A binder for this toxin from Robiginitomaculum sp., perhaps a single domain of it, faces a largely helical surface where acids, bases and amides lie alongside nonpolar side chains. It has to cover the greasy parts without stranding a charge or burying a polar group unpartnered. All structures and outcomes here come from a computational model, so they are plausible predictions that no measurement has checked.

The target sequence: MVLNLKISDYAKSQIKGIADYGRKHWGELQSDEYVNDLFGVLEMLQQYPNAGRLFEYDWAHFVNEKIYLFPNNSHQIFYLVSENAVEIIAIGGSWQLPENVLP

The starting antibody Fv, with heavy and light chains each numbered sequentially: VH: EVQLQQSGAELVKPGASVKLSCTASGFTITDYSMHWVKQRPEKGLEWIGRIILEFDVAKYDPKFQDKATITADTSSNTAYLQLSSLTSEDTAVYYCAGITSGDSNYWGQGTTLTVSS VL: DIQMTQSPASLSASVGETVTITCRASGNINNWLAWYQQKQGKSPQLLVYNANNLADGVPSRFSGSGSGTQYSLKINSLQPEDFGSYYCQHYTYRGATFGGGTKLEIK

Folding the sequences together gives this model.
């Protein structure tokens, strides 16, 4: 069963930042390929929502929720899983601490 | 009150280019992918490509990569389809569609393109 | 690079009958499949998404089923307004492919 994909406004702004950085430093073609590959990973999470690992720390904006974490190339993807959807709540660099990526 | 409004019919000569537009109203299009679909009477529906409007990121079916260019203007909620080096094979109705993986699928009314000498 | 094979290409049926249209994918598409209805001279309209979810406003006589590479659209108790063409579509954020279509004619 494939879950619906939801992307928070916070995560959307982070994706915009990734795309803008890529266009500025690598050009539109390379940036487009990277962003399309990122959405490919989100597609995989819709099919396999448990592919990420549980983020073991309580987080103020998500009290009583299980946050999942999946690495993707140089980025990490934070998401929630419900009966009907995978919700992307944050995306950041793999080198960043979660508190600098999560809202 | 959600609508996708497409530009009007076009009659163009072989070898020319044309740019078709598709404007959304009544919703924030950044939550959707904007798709372009070709329909010739005997060929059914053919997917051309899509743009993720908020991020201006496009992807194409390989057979349209050298024919079509999809762009967007997020400030006007408008997607564009440009077709180059037109031939009689490009004569068709072209639809835009706002497609999401969840629950909503909006289609424009179609734009008829006729390529004729 | 998924190809969709839709059958039958055309179908005639009487009002009140039950019909089934099928789509076969060249590889596993994991229920990432939609069904569309297109009446003559009109835009396509979504009937089913994610293989078995009925779109808003679509009559309950329509239903989608299947998994893996095999999918079906069933129309119970066919009505005169169901005349038209039907298309399956495999879709992802990375691309989409339509089936060849089925023309449904009401006797």
């Amino acid at each position: 069963m494939v879950l619906n994909l939801k992307i928070s406004d916070y995560a959307k702004s982070q994706i915009k930042g990734i795309a803008d950085y890529g266009r500025k430093h690598w050009g539109e073609l390379q940036s487009d390929e990277y962003v399309n590959d990122l959405f490919g990973v989100l597609e995989m999470l819709q099919q396999y929502p448990n592919a990420g690992r549980l983020f073991e720390y309580d987080w103020a904006h998500f009290v009583n929720e299980k946050i999942y974490l999946f690495p993707n190339n140089s980025h990490q993807i934070f998401y929630l899983v419900s009966e009907n959807a995978v919700e992307i709540i944050a995306i950041g660099g793999s080198w960043q601490l979660p508190e600098n990526v999560l809202p | 009150e959600v609508q996708l409004q497409q530009s009007g019919a076009e009659l163009v000569k072989p070898g020319a280019s044309v740019k078709l537009s598709c404007t959304a109203s009544g919703f924030t299009i950044t939550d959707y992918s904007m798709h372009w679909v070709k329909q010739r009477p005997e060929k059914g529906l053919e997917w051309i490509g899509r743009i993720i409007l908020e991020f201006d990121v496009a992807k194409y079916d390989p057979k349209f990569q050298d024919k079509a260019t999809i762009t967007a203007d997020t400030s006007s909620n408008t997607a564009y389809l440009q077709l180059s080096s037109l031939t009689s094979e490009d004569t068709a109705v072209y639809y835009c569609a706002g497609i999401t993986s969840g629950d909503s699928n909006y289609w424009g009314q179609g734009t008829t393109l006729t390529v004729s000498s | 690079d998924i190809q969709m094979t839709q059958s039958p290409a055309s179908l005639s049926a009487s009002v009140g009958e039950t019909v089934t249209i099928t789509c076969r994918a060249s590889g596993n598409i994991n229920n990432w499949l939609a069904w569309y209805q297109q009446k003559q001279g009109k835009s396509p309209q979504l009937l089913v998404y994610n293989a078995n979810n009925l779109a808003d406003g679509v009559p309950s006589r329509f239903s989608g089923s299947g998994s893996g590479t095999q999918y079906s659209l069933k129309i119970n108790s066919l009505q005169p307004e169901d005349f038209g063409s039907y298309y399956c579509q495999h879709y992802t954020y990375r691309g989409a492919t339509f089936g060849g279509g089925t023309k449904l004619e009401i006797k």

Heavy R50K shortens a CDR-H2 arginine that hydrogen bonds to target N36. With this replacement, predicted contact with the target should weaken relative to the start. The model cannot place the variant reliably. Lysine keeps the charge, so charge alone apparently does not make a residue fit here.

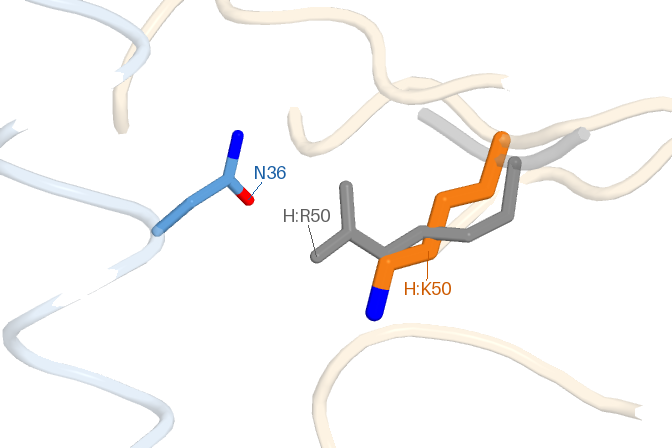
Heavy R50K near target N36, laid onto the earlier pose, with the old side chain gray, the new one orange and target residues blue. Each close-up shows one of several predicted models, with close polar atoms joined by dashes; the description keeps to bonds found in a majority of the models.

Heavy D56H + V57Y replaces an aspartate near the like charge of target E28 and a valine resting on target D32 and V35. The predicted interaction loses strength against the starting design. No dependable pose emerges. Tyrosine may crowd the helix, but its effect cannot be separated from the histidine's.

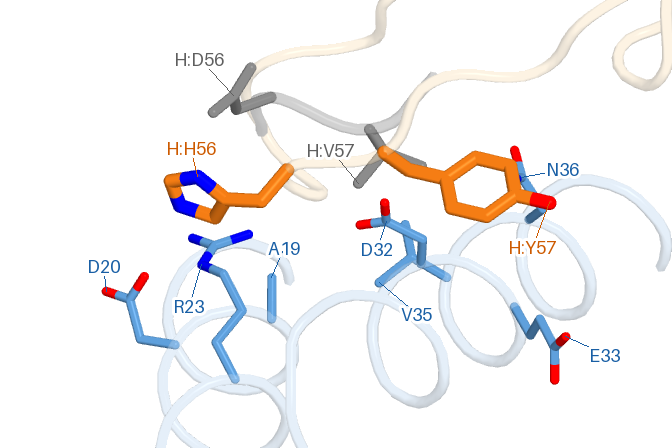
Heavy D56H + V57Y laid onto the earlier pose, near target R23, D32 and V35.

Light N30Y + W32K changes CDR-L1, where the asparagine touches and hydrogen bonds to target Q47 and the tryptophan lies against target V2, E43 and Q46. This variant is predicted to bind far better, and it becomes the best design so far. Light Y30 covers target E43 and Q47, and light K32 hydrogen bonds to target Q46, although light Y93 leaves target L5 and light R94 leaves target G40. The pair may suit these long polar side chains by combining broad coverage with a flexible donor.

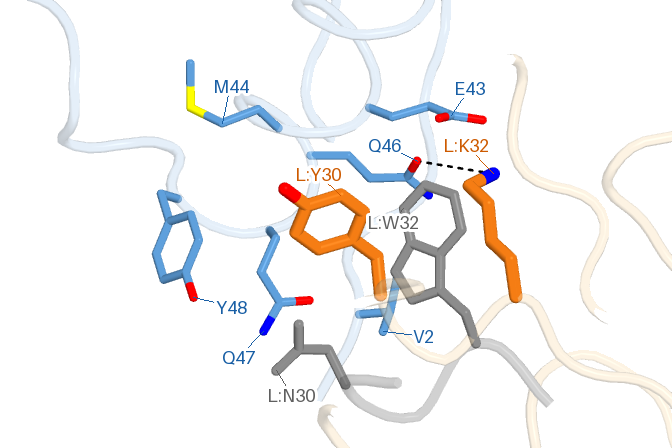
Light N30Y + W32K beside target V2, E43, Q46 and Q47.

Heavy A58E + K59R alters two neighbors of target N36: the alanine bonds to it through the backbone, and the lysine leans on it. The modelled complex appears much less stable than the best design so far. Its geometry is uncertain. A new acid near target E28 and D32 could be repelled, though the arginine may also contribute.

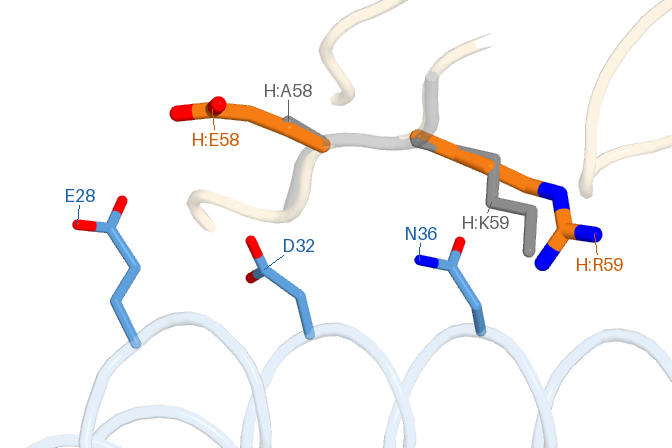
Heavy A58E + K59R with target E28, D32 and N36.

Heavy F55I + V57I replaces the valine on target D32 and V35, along with a phenylalanine that nestles among target K12, I15, K16 and F39 and makes a backbone hydrogen bond to target R23. Contact with the target is expected to weaken sharply. The model settles on no trustworthy arrangement. Both positions stay hydrophobic, which suggests that shape matters at one or both.

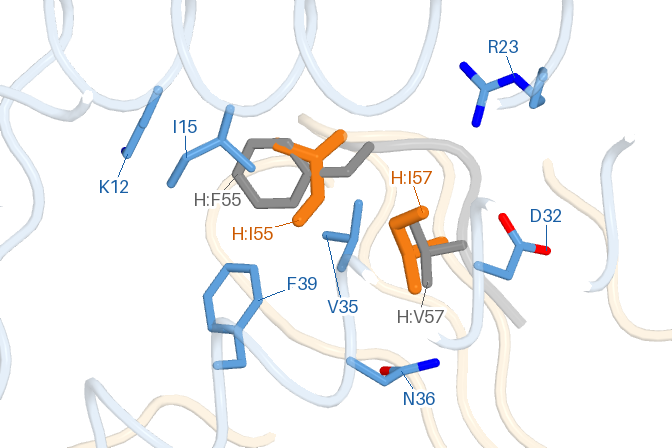
Heavy F55I + V57I among target K12, I15, D32, V35 and F39.

Light Y30N removes the ring from target E43 and Q47, restoring the original residue while keeping light K32. The predicted interaction loses strength against the best design so far. Asparagine regains its hydrogen bond and contact with target Q47 but does not reach E43. Coverage seems worth more here than that bond, so tyrosine likely supplied at least part of the earlier gain.

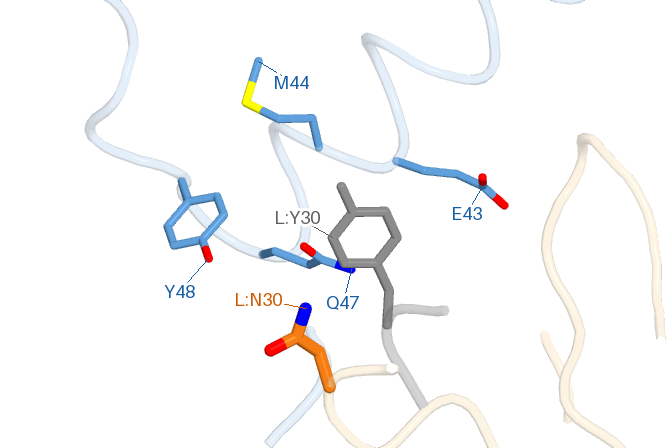
Light Y30N beside target E43 and Q47.

Heavy E54Q neutralizes a glutamate that now lies against target K12 and K16 and forms a salt bridge with K12. The variant is expected to bind far worse. Its pose is unresolved. Losing the charge pair is a possible cause in this design, but there are no reliable new contacts to confirm it.

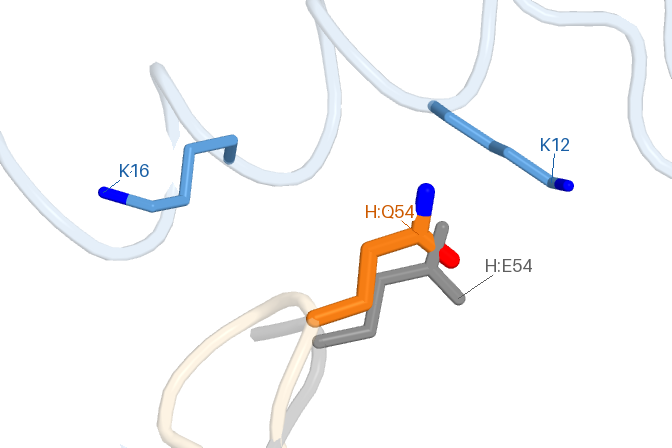
Heavy E54Q near target K12 and K16.

Heavy F55K + D56L replaces the phenylalanine beside target I15 and F39, and the aspartate, which now touches target R23 and bonds to it through the backbone. The modelled complex appears far less stable than the best design so far. It has no well-defined placement. Lysine would bring positive charge between target K12 and K16, and leucine would remove an acid beside R23, so either could be costly.

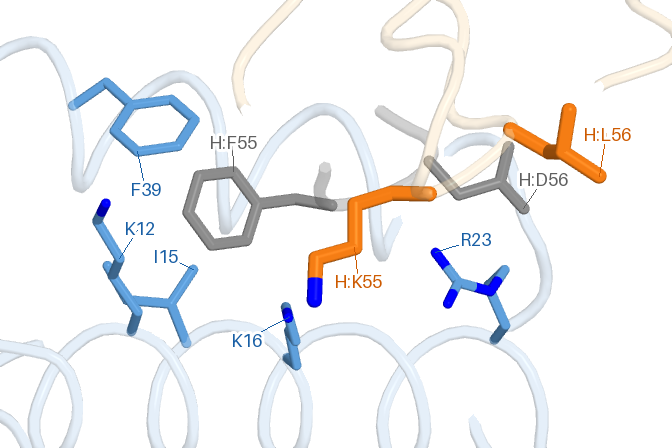
Heavy F55K + D56L laid onto the earlier pose, near target K12, I15, K16, R23 and F39.

Heavy F55L + light Y30N removes one ring from target K12, I15, K16 and F39 and another from target E43 and Q47. Contact with the target is predicted to weaken greatly. Leucine keeps most of the phenylalanine's partners, but both it and heavy E54 lose their packing on target K12, while the asparagine returns to target Q47. Light Y30N alone costs less, so the smaller leucine probably adds to the loss.

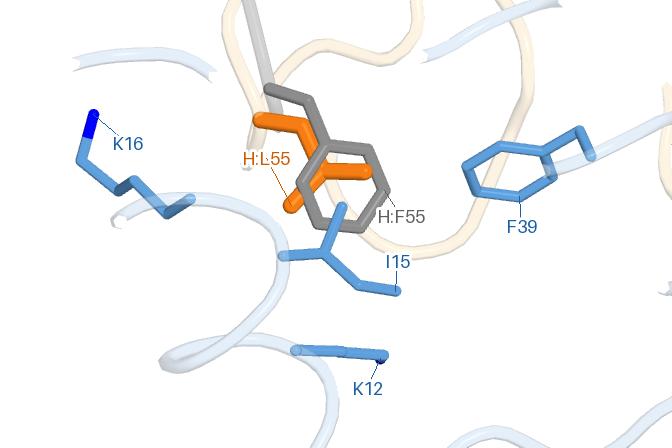
Heavy F55L among target K12, I15, K16 and F39.

Light Y30E puts an acid in place of the ring covering target E43 and Q47. The predicted interaction loses much of its strength against the best design so far. Glutamate hydrogen bonds to target Y48 instead, and light K32 loses its bond to target Q46. Repulsion from target E43 plausibly compounds the lost coverage.

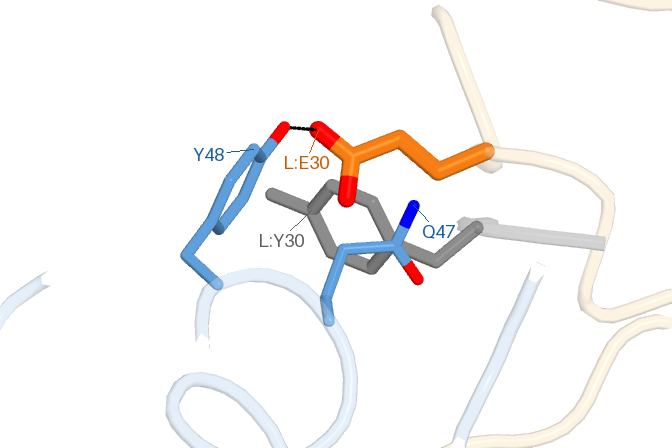
Light Y30E near target Q47 and Y48, with the old binder laid onto the new pose.

Heavy F55Y adds a hydroxyl to the ring lodged among target K12, I15, K16 and F39. The variant is predicted to bind far worse. The model offers no credible pose. The site may lack room or a hydrogen bond partner for the hydroxyl, in which case being aromatic is not enough.

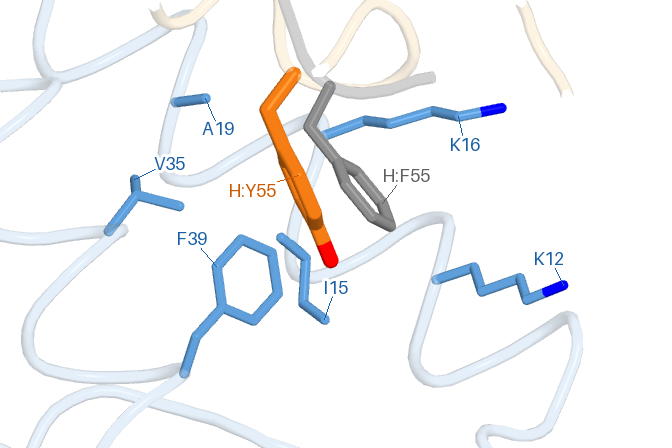
Heavy F55Y laid onto the earlier pose, near target I15, A19, V35 and F39.

Heavy A58R lengthens a residue whose only contact is a backbone hydrogen bond to target N36. The modelled complex appears more stable, and this becomes the best design so far. Arginine lies along target E28 and D32, forms salt bridges with both, and makes backbone bonds to D32 and N36. Heavy D56 also gains a salt bridge with target R23. These pairings likely outweigh the new arginine's closeness to the like charge of R23.

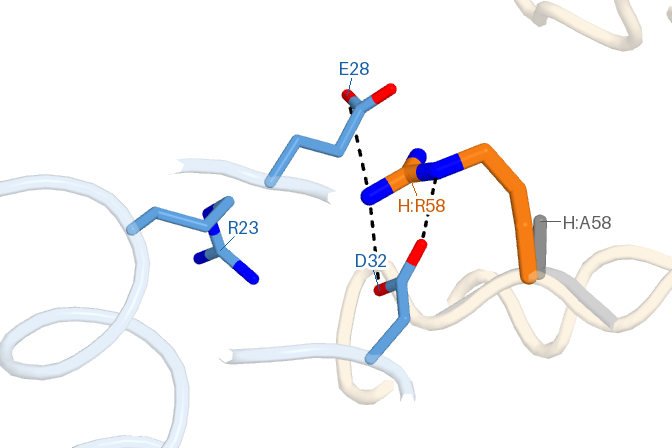
Heavy A58R with target R23, E28 and D32.

Heavy V57A trims the valine seated on target D32 and V35. Contact with the target is expected to weaken substantially. Alanine touches only V35, and heavy R58 loses its packing and salt bridge with target D32. The valine therefore seems both to fill space and to position its neighbor.

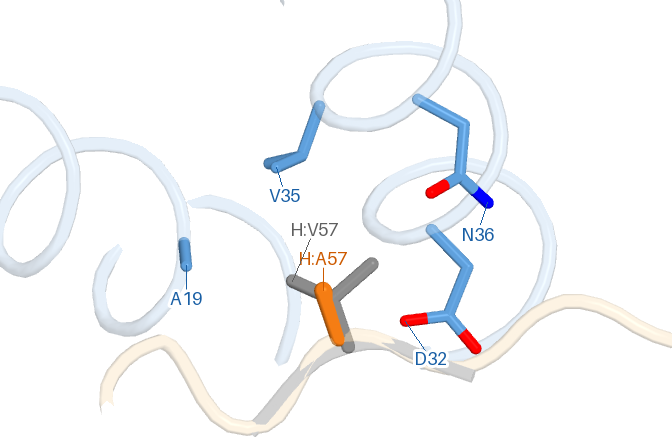
Heavy V57A near target D32 and V35.

Heavy F55M + D56F replaces the ring on target K12, I15, K16 and F39 and the aspartate paired with target R23. The predicted interaction falls far below that of the best design so far. Methionine keeps the same packing partners but loses the backbone bond to R23, while heavy F56 retains only its backbone bond there. Heavy R58 also stops packing on target E28 and D32. The charge network seems disrupted, though neither replacement can be singled out.

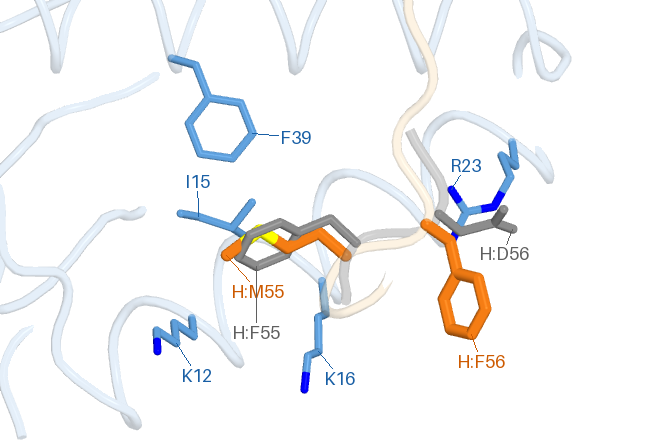
Heavy F55M + D56F among target K12, I15, K16, R23 and F39.

Light Y30L puts an aliphatic side chain where tyrosine now touches target V2, E43 and Q47. The variant is predicted to bind better, and it becomes the best design so far. Leucine keeps those partners and adds target Q46, while light N28 comes to rest on target Q47. A compact nonpolar group likely fits more closely against the valine and the methylene stems of these polar residues.

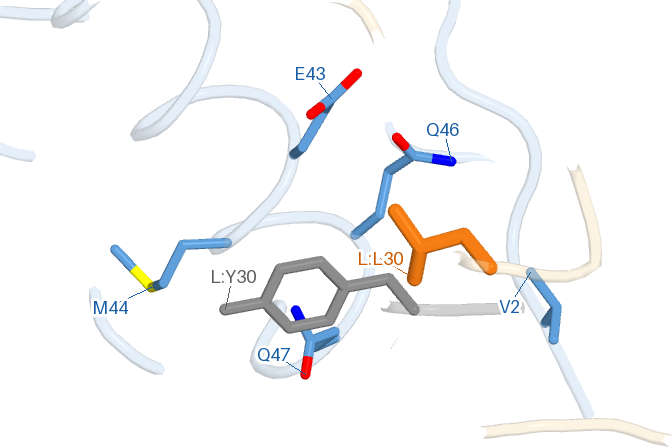
Light Y30L against target V2, E43, Q46 and Q47.

Heavy R50T removes the arginine that hydrogen bonds to target N36. The modelled complex appears about as stable as the best design so far, and the replacement is not kept. Threonine makes no lasting contact with the target, so the bond looks dispensable by now. The contacts do not explain why lysine fared worse here in the starting design.

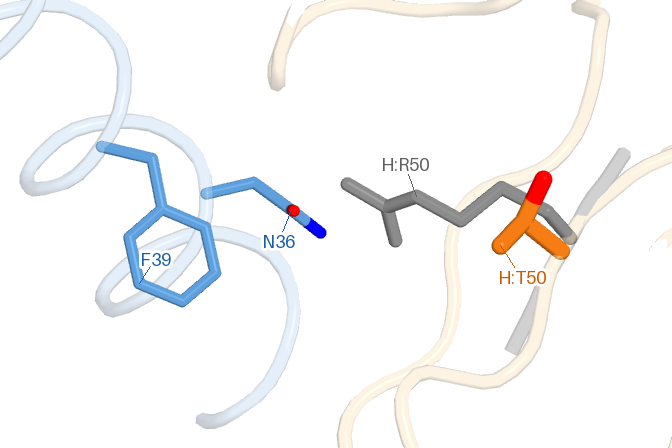
Heavy R50T near target N36 and F39.

Heavy E54I replaces a glutamate that now only grazes target K12 and K16. Predicted contact with the target should persist about unchanged, and the glutamate stays. Isoleucine rests on target K12, perhaps making up for what little is lost. The contrast with heavy E54Q may reflect the different background, in which the glutamate still formed a salt bridge.

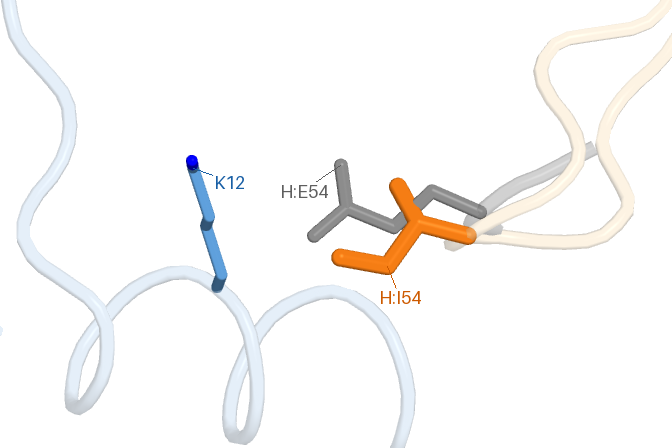
Heavy E54I beside target K12.

The best design overall carries heavy A58R and light N30L + W32K. It has a confidently modelled interface and is predicted to bind far better than the start.

Its sequences: VH: EVQLQQSGAELVKPGASVKLSCTASGFTITDYSMHWVKQRPEKGLEWIGRIILEFDVRKYDPKFQDKATITADTSSNTAYLQLSSLTSEDTAVYYCAGITSGDSNYWGQGTTLTVSS VL: DIQMTQSPASLSASVGETVTITCRASGNILNKLAWYQQKQGKSPQLLVYNANNLADGVPSRFSGSGSGTQYSLKINSLQPEDFGSYYCQHYTYRGATFGGGTKLEIK

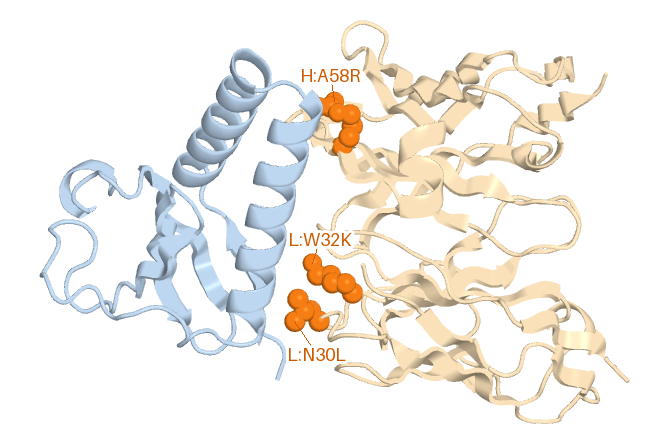
The whole final complex, with the target pale blue, the binder pale orange and side chains that differ from the start as orange spheres.

The predictions favor an interface carried by CDR-H2 and light position 30. Heavy 55 does best as phenylalanine among target K12, I15, K16 and F39, and heavy 57 as valine on target D32 and V35. Around them, charges should complement the target: aspartate at heavy 56 for R23, and arginine at heavy 58 for E28 and D32. Light 30 favors nonpolar coverage of target V2, E43, Q46 and Q47, with leucine ahead of tyrosine. Heavy I52 and light Y93 also touch target F39 but remain untested, and light K32 is never tested alone.

Heavy 50 and 54 tolerate threonine and isoleucine, respectively, in the final background, though lysine and glutamine fare poorly there earlier. The predictions argue against a hydroxyl on the heavy 55 ring, shrinking heavy 57, and asparagine or an acid at light 30. More tentatively, since the evidence comes from paired replacements, they disfavor nonaromatic residues at heavy 55, losing the acid at heavy 56, enlarging heavy 57 and placing an acid at heavy 58.